Our starting design is a nanobody that sits with all three CDR loops against a mostly helical face of its target, a RelE/ParE family toxin of a type II toxin-antitoxin system from an unclassified Bifidobacterium.

The target: MKAKNRSGSYKVEILPSALRDVEQIVTYIAKSLENRSAALRYADNFYTTFEDLAQLPYSRPLYGAPGTLIHEYRRESVGNYEIFYWIEEAPRQVTVARVIYARRDISKQLK

The starting nanobody: QVQLVESGGGLVQPGRSLRLSCAASGYDLYPISRAWYRQAPGKQRELVASITSSGSTKYADSVKGRFTISRDNGKNTVYLQMNSLKPEDTAVYYCNVPFTSYWGQGTQVTVSS

Predicted complex (target, then binder):
């Protein structure tokens, strides 16, 4: 299922866990690091990436070995953070599960 | 859980204005994009306007120049200022957190003589 016509609009849905991740990351940068301009740039970049996934979700590398996770995750980097998502081709849906700081143990953040 | 509540709809004459509000609770949505959709009877729900956390906006062609989306992050609220209303703007207006299943229950806007 790797080579097929996969351009065009997919429905992108971010899970409540990913919505919380984004809120916490942007708030951390804005308040704990006291850098509101970077926080807003990150927020915009996350959402631009979600929009891009609606068009070309298969263009991003797989994460993890096949069969080690419940979903076939792909990853996309935004600065020091990675967006983890999977694709369901039949409904043409992209589900964003988490947004995680790149140096954390990712296996503990995904199922 | 995010809950969204729209208000400000009503019946107005063509050419008049309305301002819709969408208050959110559950999360502080300042880092999150917000959107307004509408659905007229017998039609599919369509995007009307969206606004990013940084204030960048997008509008449907049918409302450009007449509608303005804005946000007040201190109140966790997004607004839709609707000027020069036309009968074609008659619809239920919904607010939404883009890319999620979080939708308000909607507010009716009717533009009629």
């Amino acid at each position: 299922m790797k080579a097929k016509n996969r351009s065009g609009s997919y429905k992108v849905e971010i899970l409540p866990s990913a919505l919380r991740d984004v809120e916490q990351i942007v708030t951390y940068i804005a308040k704990s690091l006291e850098n509101r301009s970077a926080a807003l740039r990150y927020a915009d970049n996350f959402y631009t990436t979600f929009e891009d996934l609606a068009q070309l979700p298969y263009s991003r590398p797989l994460y993890g070995a096949p069969g080690t996770l419940i979903h076939e995750y792909r990853r996309e980097s935004v600065g020091n953070y990675e967006i983890f998502y999977w694709i369901e081709e039949a409904p043409r849906q992209v589900t964003v599960a988490r947004v995680i700081y790149a140096r954390r143990d990712i296996s503990k953040q995904l199922k | 859980q995010v809950q969204l509540v729209e208000s400000g709809g009503g019946l107005v004459q063509p050419g008049r204005s309305l301002r819709l509000s969408c208050a959110a609770s559950g999360y502080d949505l300042y880092p999150i994009s917000r959107a307004w959709y509408r659905q007229a009877p017998g039609k599919q729900r369509e995007l009307v306007a969206s606004i990013t956390s940084s204030g960048s906006t997008k509008y449907a062609d049918s409302v450009k120049g007449r509608f303005t989306i804005s946000r007040d992050n201190g109140k966790n609220t997004v607004y839709l200022q609707m000027n020069s209303l036309k009968p074609e703007d008659t619809a239920v207006y919904y607010c939404n957190v883009p890319f999620t299943s979080y939708w308000g229950q909607g507010t009716q806007v009717t533009v009629s003589s």

Numbering runs sequentially along each chain, without an antibody scheme. CDR1 lies across the target's helices, from Leu19 to Val26 and over to Tyr47. CDR2 hydrogen-bonds to the target's Asp44 and forms a salt bridge from its Lys58 to Glu51. CDR3 reaches the target strand carrying Val12 and Ile14.

The structures and every rise or fall in binding are computational predictions, unconfirmed by measurement. Each design is compared with the baseline, the best design so far.

We begin with S54N in CDR2, where the serine hydrogen-bonds to the target's Asp44. The design scores below the baseline. Asparagine rests against the target's Leu40 instead, and neighboring Ser53 also loses its bond to Asp44. The larger side chain may fit this turn less well.

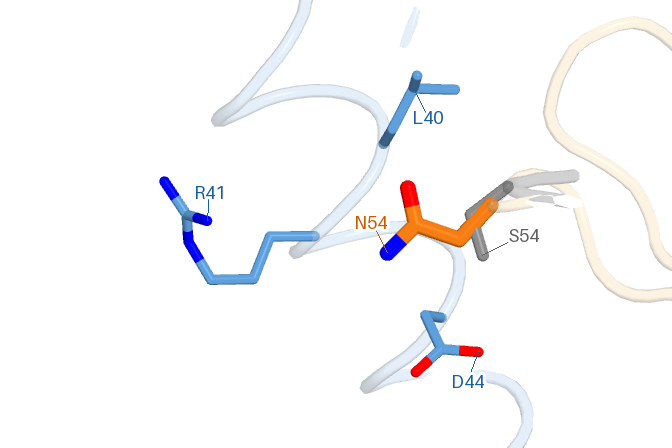
S54N beside the target's Leu40, Arg41 and Asp44, with the old side chain gray, the new one orange and target residues blue. Throughout, dashed lines are the polar contacts of just the one model drawn; the text follows the consensus of the predictions, so the two can differ.

Next is Y27K + S33D in CDR1. Tyr27 lies against the target's Leu19 and Arg20, hydrogen-bonding to the latter, and Ser33 touches its Tyr47. This scores far below the baseline, and no reliable pose emerges. Lysine near an arginine and aspartate against an aromatic ring are both plausible liabilities, but we cannot separate them.

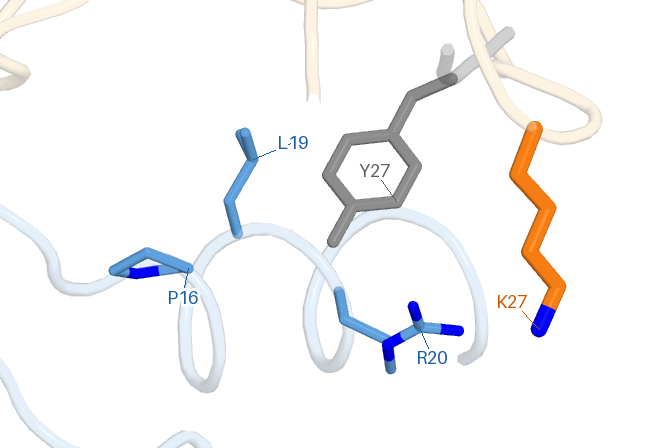
Y27K laid onto the baseline's pose, with the target's Pro16, Leu19 and Arg20.

Now F99Y, in CDR3. Phe99 nestles among the target's Val12, Ile14, Tyr47, Phe50 and Glu51, and its backbone hydrogen-bonds to that of Ile14. The score falls below the baseline. Tyrosine gains a hydrogen bond to Glu51 but loses Phe50, while the binder's Thr100 leaves Ile14. The hydroxyl probably disturbs a close fit in this largely nonpolar pocket.

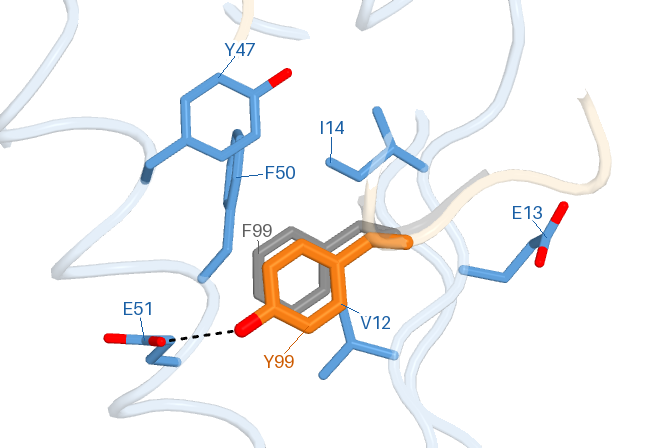
F99Y among the target's Val12, Glu13, Ile14, Tyr47, Phe50 and Glu51.

Y30T + T100S trims two residues, Tyr30 on the target's Val26 and Thr100 on its Ile14. The design scores about level with the baseline, which stays. Thr30 finds no lasting contact, Ser100 only grazes Ile14, and the binder's Val97 picks up the target's Leu19. Either the lost contacts matter little here or the new one compensates.

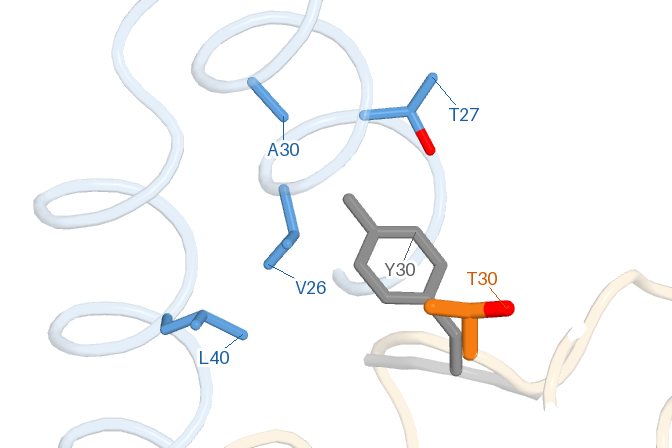
Y30T near the target's Val26, Thr27, Ala30 and Leu40.

With F99W we return to the phenylalanine between the target's Ile14 and Phe50. This one scores far below the baseline. Tryptophan keeps the old contacts and adds the target's Ala54, although the binder's Thr100 again leaves Ile14. The contacts hardly explain so large a drop; the double ring may be too bulky to sit comfortably.

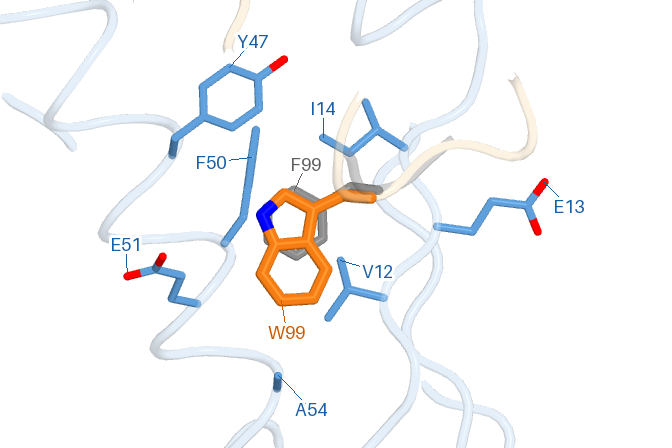
F99W with the target's Val12, Glu13, Ile14, Tyr47, Phe50, Glu51 and Ala54.

T100I + S101H changes the next two CDR3 residues. Thr100 rests on the target's Ile14, and Ser101 just brushes its Glu13. Together they score below the baseline. Ile100 reaches both Ile14 and Leu19, His101 meets Glu13, and CDR2 gains backbone bonds to Asp44. However, the binder's Pro31 loses Glu23 and its Tyr102 loses Leu19, so the added bulk may shift the nanobody at a net cost.

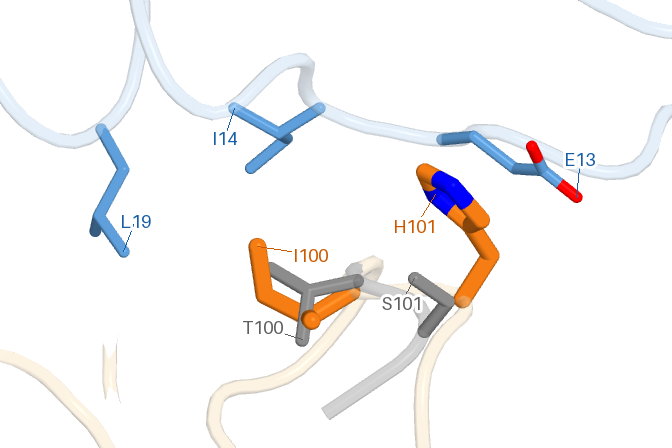
T100I + S101H beside the target's Glu13, Ile14 and Leu19.

Back in CDR1 we have I32F. Ile32 sits where the target's helices meet, touching Leu19, Val22 and Tyr47. The design scores above the baseline and replaces it. Phenylalanine keeps those partners and adds Glu23. The binder's Tyr30 also gains a hydrogen bond to the backbone of the target's Thr27, and the Pro98 backbone gains one to Tyr47. The ring probably fills this hydrophobic groove more completely, helping both loops settle.

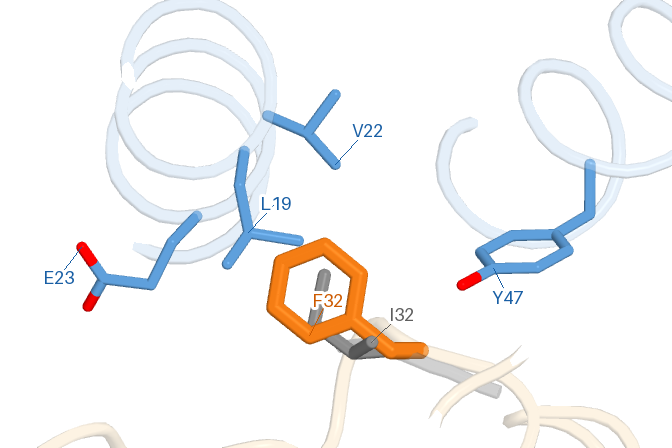
I32F among the target's Leu19, Val22, Glu23 and Tyr47.

With Phe32 carried forward, we try S54P. Ser54 now bonds to the target's Asp44 through both side chain and backbone. The score is essentially unchanged, and we keep the serine. Proline simply leans on Asp44, and the Ser53 bond disappears too. These hydrogen bonds therefore seem dispensable, which suggests that asparagine's trouble was its size or shape.

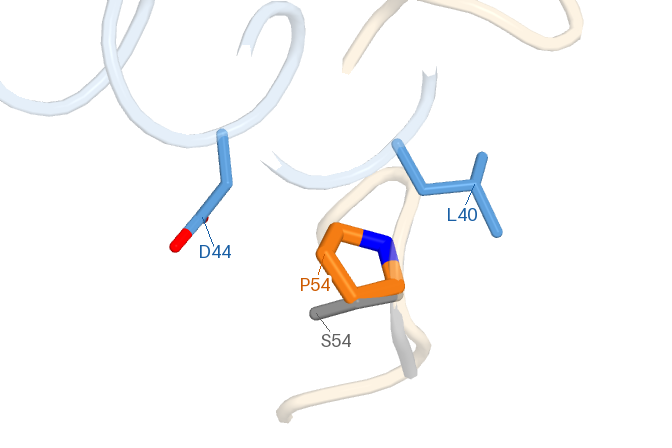
S54P next to the target's Leu40 and Asp44.

Then comes Y30T + F32D. Tyr30 touches the target's Val26 and hydrogen-bonds to its Thr27, while Phe32 occupies the groove by Leu19 and Tyr47. The result scores far below the baseline, with no trustworthy pose. A charge in that hydrophobic groove is the likelier cause, since Y30T was tolerated earlier, though in a different background.

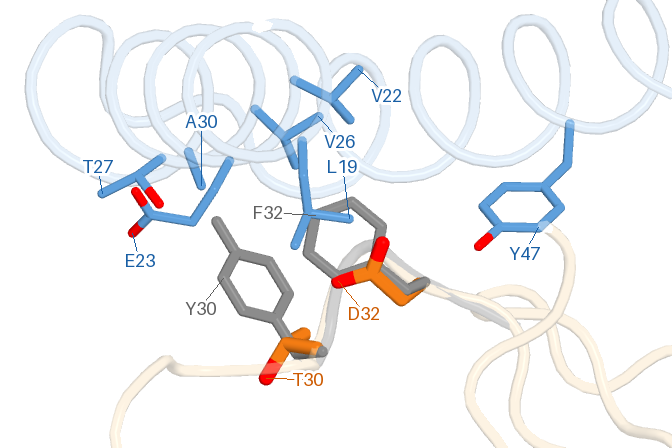
Y30T + F32D laid onto the baseline's pose, with the target's Leu19, Val22, Glu23, Val26, Thr27, Ala30 and Tyr47.

V97Y + Y102L alters both ends of CDR3, where Val97 skims the target's Tyr47 and Tyr102 lies on its Leu19. Its score lands far below the baseline. Tyr97 has no stable partner, and Leu102 scarcely reaches Leu19. In CDR1, Tyr27 loses Leu19, and Tyr30 loses Val26 and the Thr27 backbone. Reshaping the base of CDR3 seems to unsettle the neighboring loop.

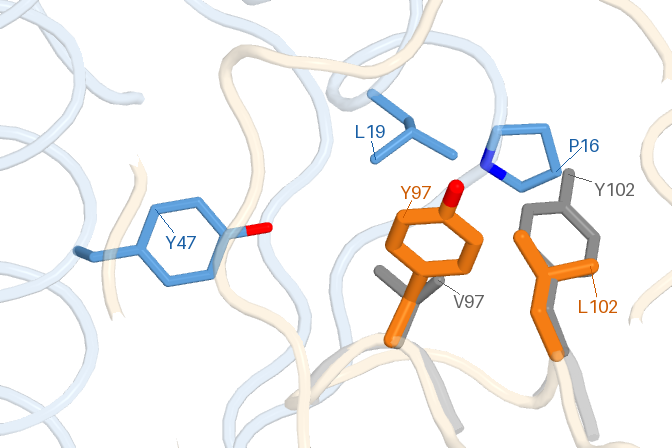
V97Y + Y102L with the target's Pro16, Leu19 and Tyr47.

In F32I + P98E, the residues replaced are the phenylalanine in the groove and the proline whose backbone bonds to the target's Tyr47. The pair scores below the baseline. Ile32 misses the target's Glu23, Glu98 makes only glancing contact with Tyr47, and Tyr30 loses its bond to the Thr27 backbone. Undoing I32F could account for this, leaving the glutamate's own effect unclear.

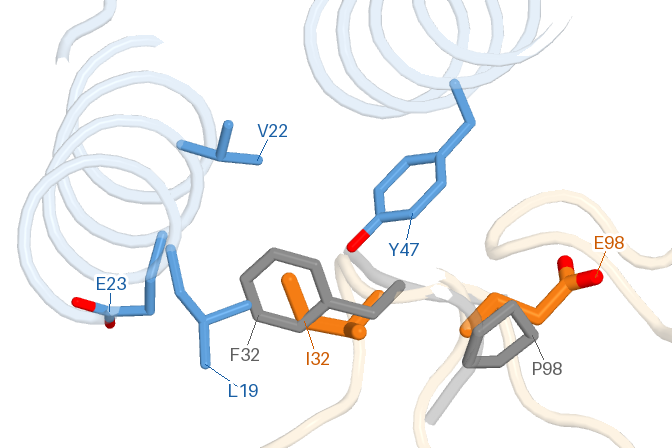
F32I + P98E beside the target's Leu19, Val22, Glu23 and Tyr47.

Y27D + Y102H replaces two tyrosines that touch the target's Leu19, with Tyr27 also touching Arg20. This design scores below the baseline. Asp27 makes no steady contact, even with the arginine, and His102 hardly meets Leu19. The binder's Thr100 moves onto Leu19, but the contacts gained with I32F vanish. That leucine probably suits broad rings better than smaller polar groups.

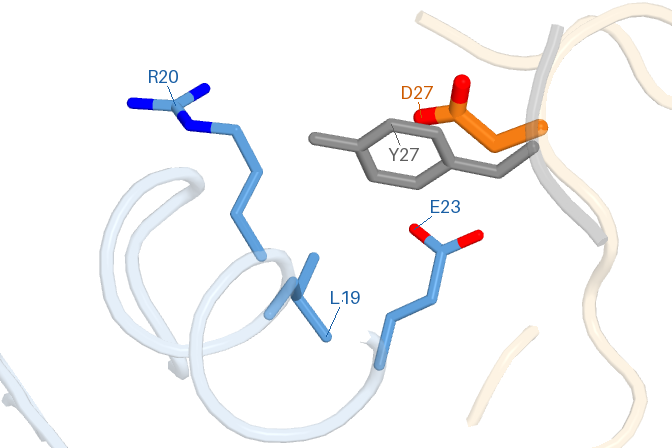
Y27D near the target's Leu19, Arg20 and Glu23.

Over in CDR2 we take T52A + S54Y. Thr52 lightly touches the target's Asp44, and Ser54 hydrogen-bonds to it. The score comes in below the baseline. Ala52 has no regular contact, Tyr54 spreads over Leu40 and Asp44, and both the Ser53 bond to Asp44 and the Pro98 bond to Tyr47 go. As with asparagine, bulk at position 54 may be the problem, though the alanine could contribute.

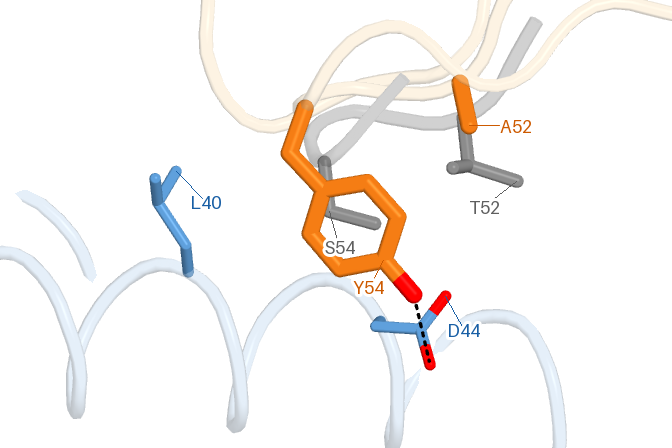
T52A + S54Y with the target's Leu40 and Asp44.

P31R + P98A swaps out two prolines: Pro31 sits on the target's Glu23 and Val26, and Pro98 bonds to its Tyr47 through the backbone. The design scores far below the baseline and cannot be placed with confidence. Arginine may be too long for this spot, or the loops may lose useful rigidity.

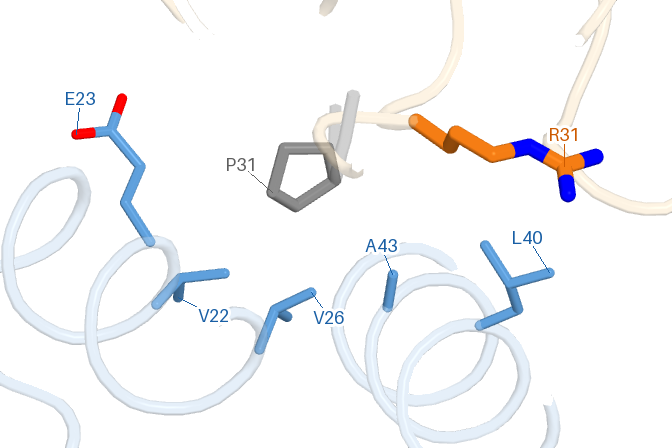
P31R among the target's Val22, Glu23, Val26, Leu40 and Ala43.

Now consider P31A + F99W, changing the proline on the target's Val26 and the phenylalanine in the pocket by its Phe50. This combination scores far below the baseline. Ala31 only grazes Val26, Ala43 and Tyr47, and the binder's Tyr30 loses both bonds to Thr27. Trp99 gives up Glu51 and the backbone bond to Ile14. Tryptophan was costly alone, so we cannot tell how much the alanine adds.

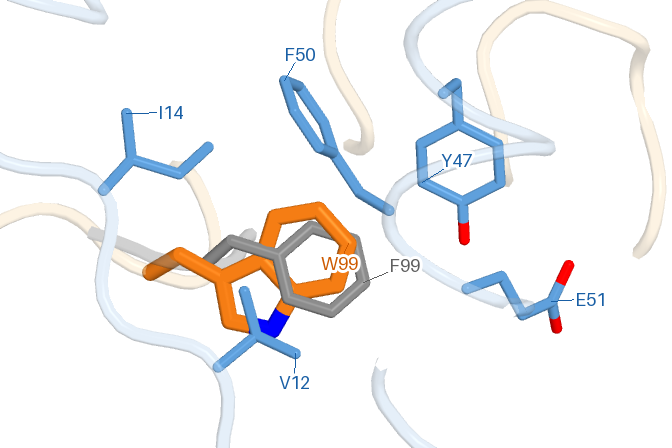
F99W with the target's Val12, Ile14, Tyr47, Phe50 and Glu51.

For Y30K + T100M, recall that Tyr30 engages the target's Val26 and Thr27; Thr100 now just brushes its Leu19. We get a score far below the baseline. Lys30 comes close to the target's Arg36, like charge facing like. Met100 settles on Leu19, while the binder's Tyr102 leaves it and Pro98 loses its bond to Tyr47. Repulsion and crowding may both play a part.

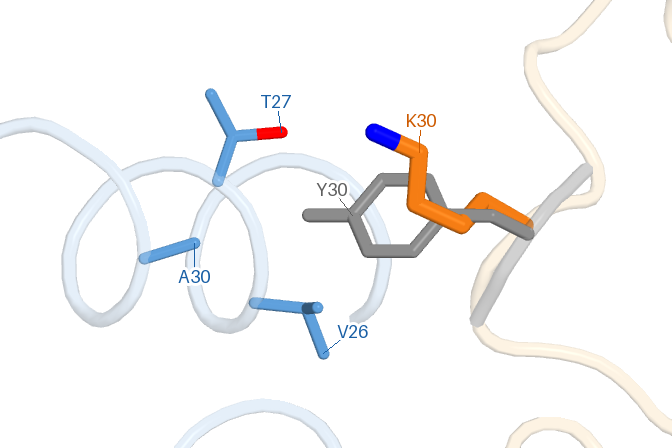
Y30K near the target's Val26, Thr27 and Ala30.

S53A + P98E changes the serine that hydrogen-bonds to the target's Asp44 and the proline whose backbone bonds to its Tyr47. The design scores above the baseline and takes its place. Ala53 bonds to Asp44 through its backbone, and Glu98 keeps the backbone bond to Tyr47 while also packing against it. The binder's Tyr27 lets go of Arg20. Extra packing on Tyr47 may help, perhaps only with Phe32 present, but neither swap is tested alone.

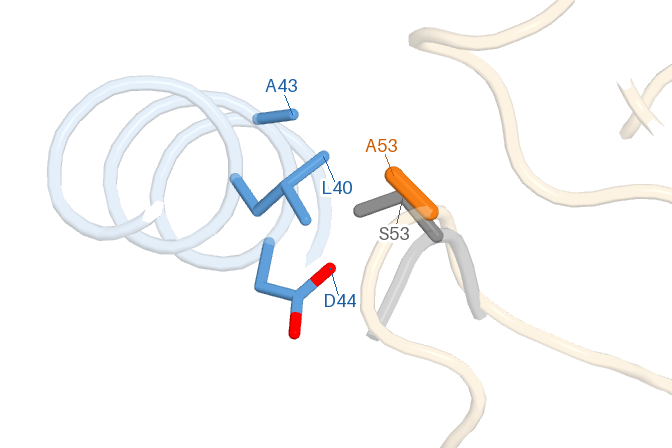
S53A beside the target's Leu40, Ala43 and Asp44.

That makes I32F + S53A + P98E the best design overall. It scores far above the start, and its interface is predicted with confidence.

Its sequence: QVQLVESGGGLVQPGRSLRLSCAASGYDLYPFSRAWYRQAPGKQRELVASITASGSTKYADSVKGRFTISRDNGKNTVYLQMNSLKPEDTAVYYCNVEFTSYWGQGTQVTVSS

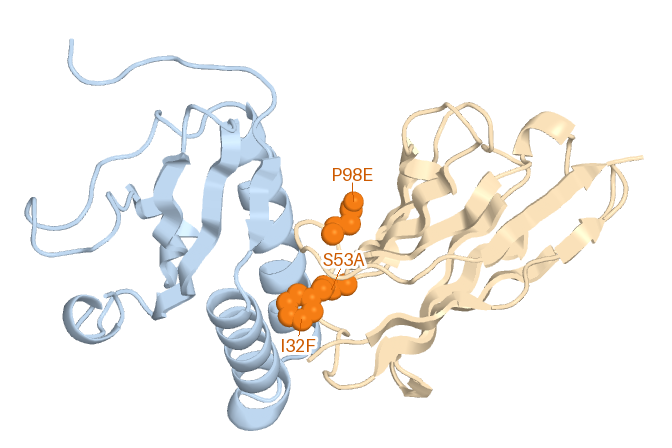
The whole final complex, with the target pale blue, the binder pale orange and the side chains that differ from the start as orange spheres.

So what does this target want? The predictions favor two phenylalanines at the heart of the interface. The binder's Phe32 fills the groove formed by the target's Leu19, Val22, Glu23 and Tyr47. Its Phe99 fits the pocket of Val12, Ile14, Tyr47, Phe50 and Glu51, with a backbone bond to the target's strand. Isoleucine does less well at 32, as do tyrosine and especially tryptophan at 99.

Around that core, the predictions favor keeping the binder's Tyr27 on Leu19 and Pro31 on Glu23 and Val26, although the evidence comes from paired swaps. CDR2 appears to need small residues facing the target's Asp44, with alanine at 53 and serine or proline at 54. The best design also sets Glu98 against the target's Tyr47 and retains the Lys58 salt bridge to Glu51, whose value is untested.

They argue against new charges in CDR1, extra bulk at binder positions 54, 99 and 100, and disturbing Val97 and Tyr102 together. Above all, they favor side chains that fit closely while leaving their neighbors' contacts intact.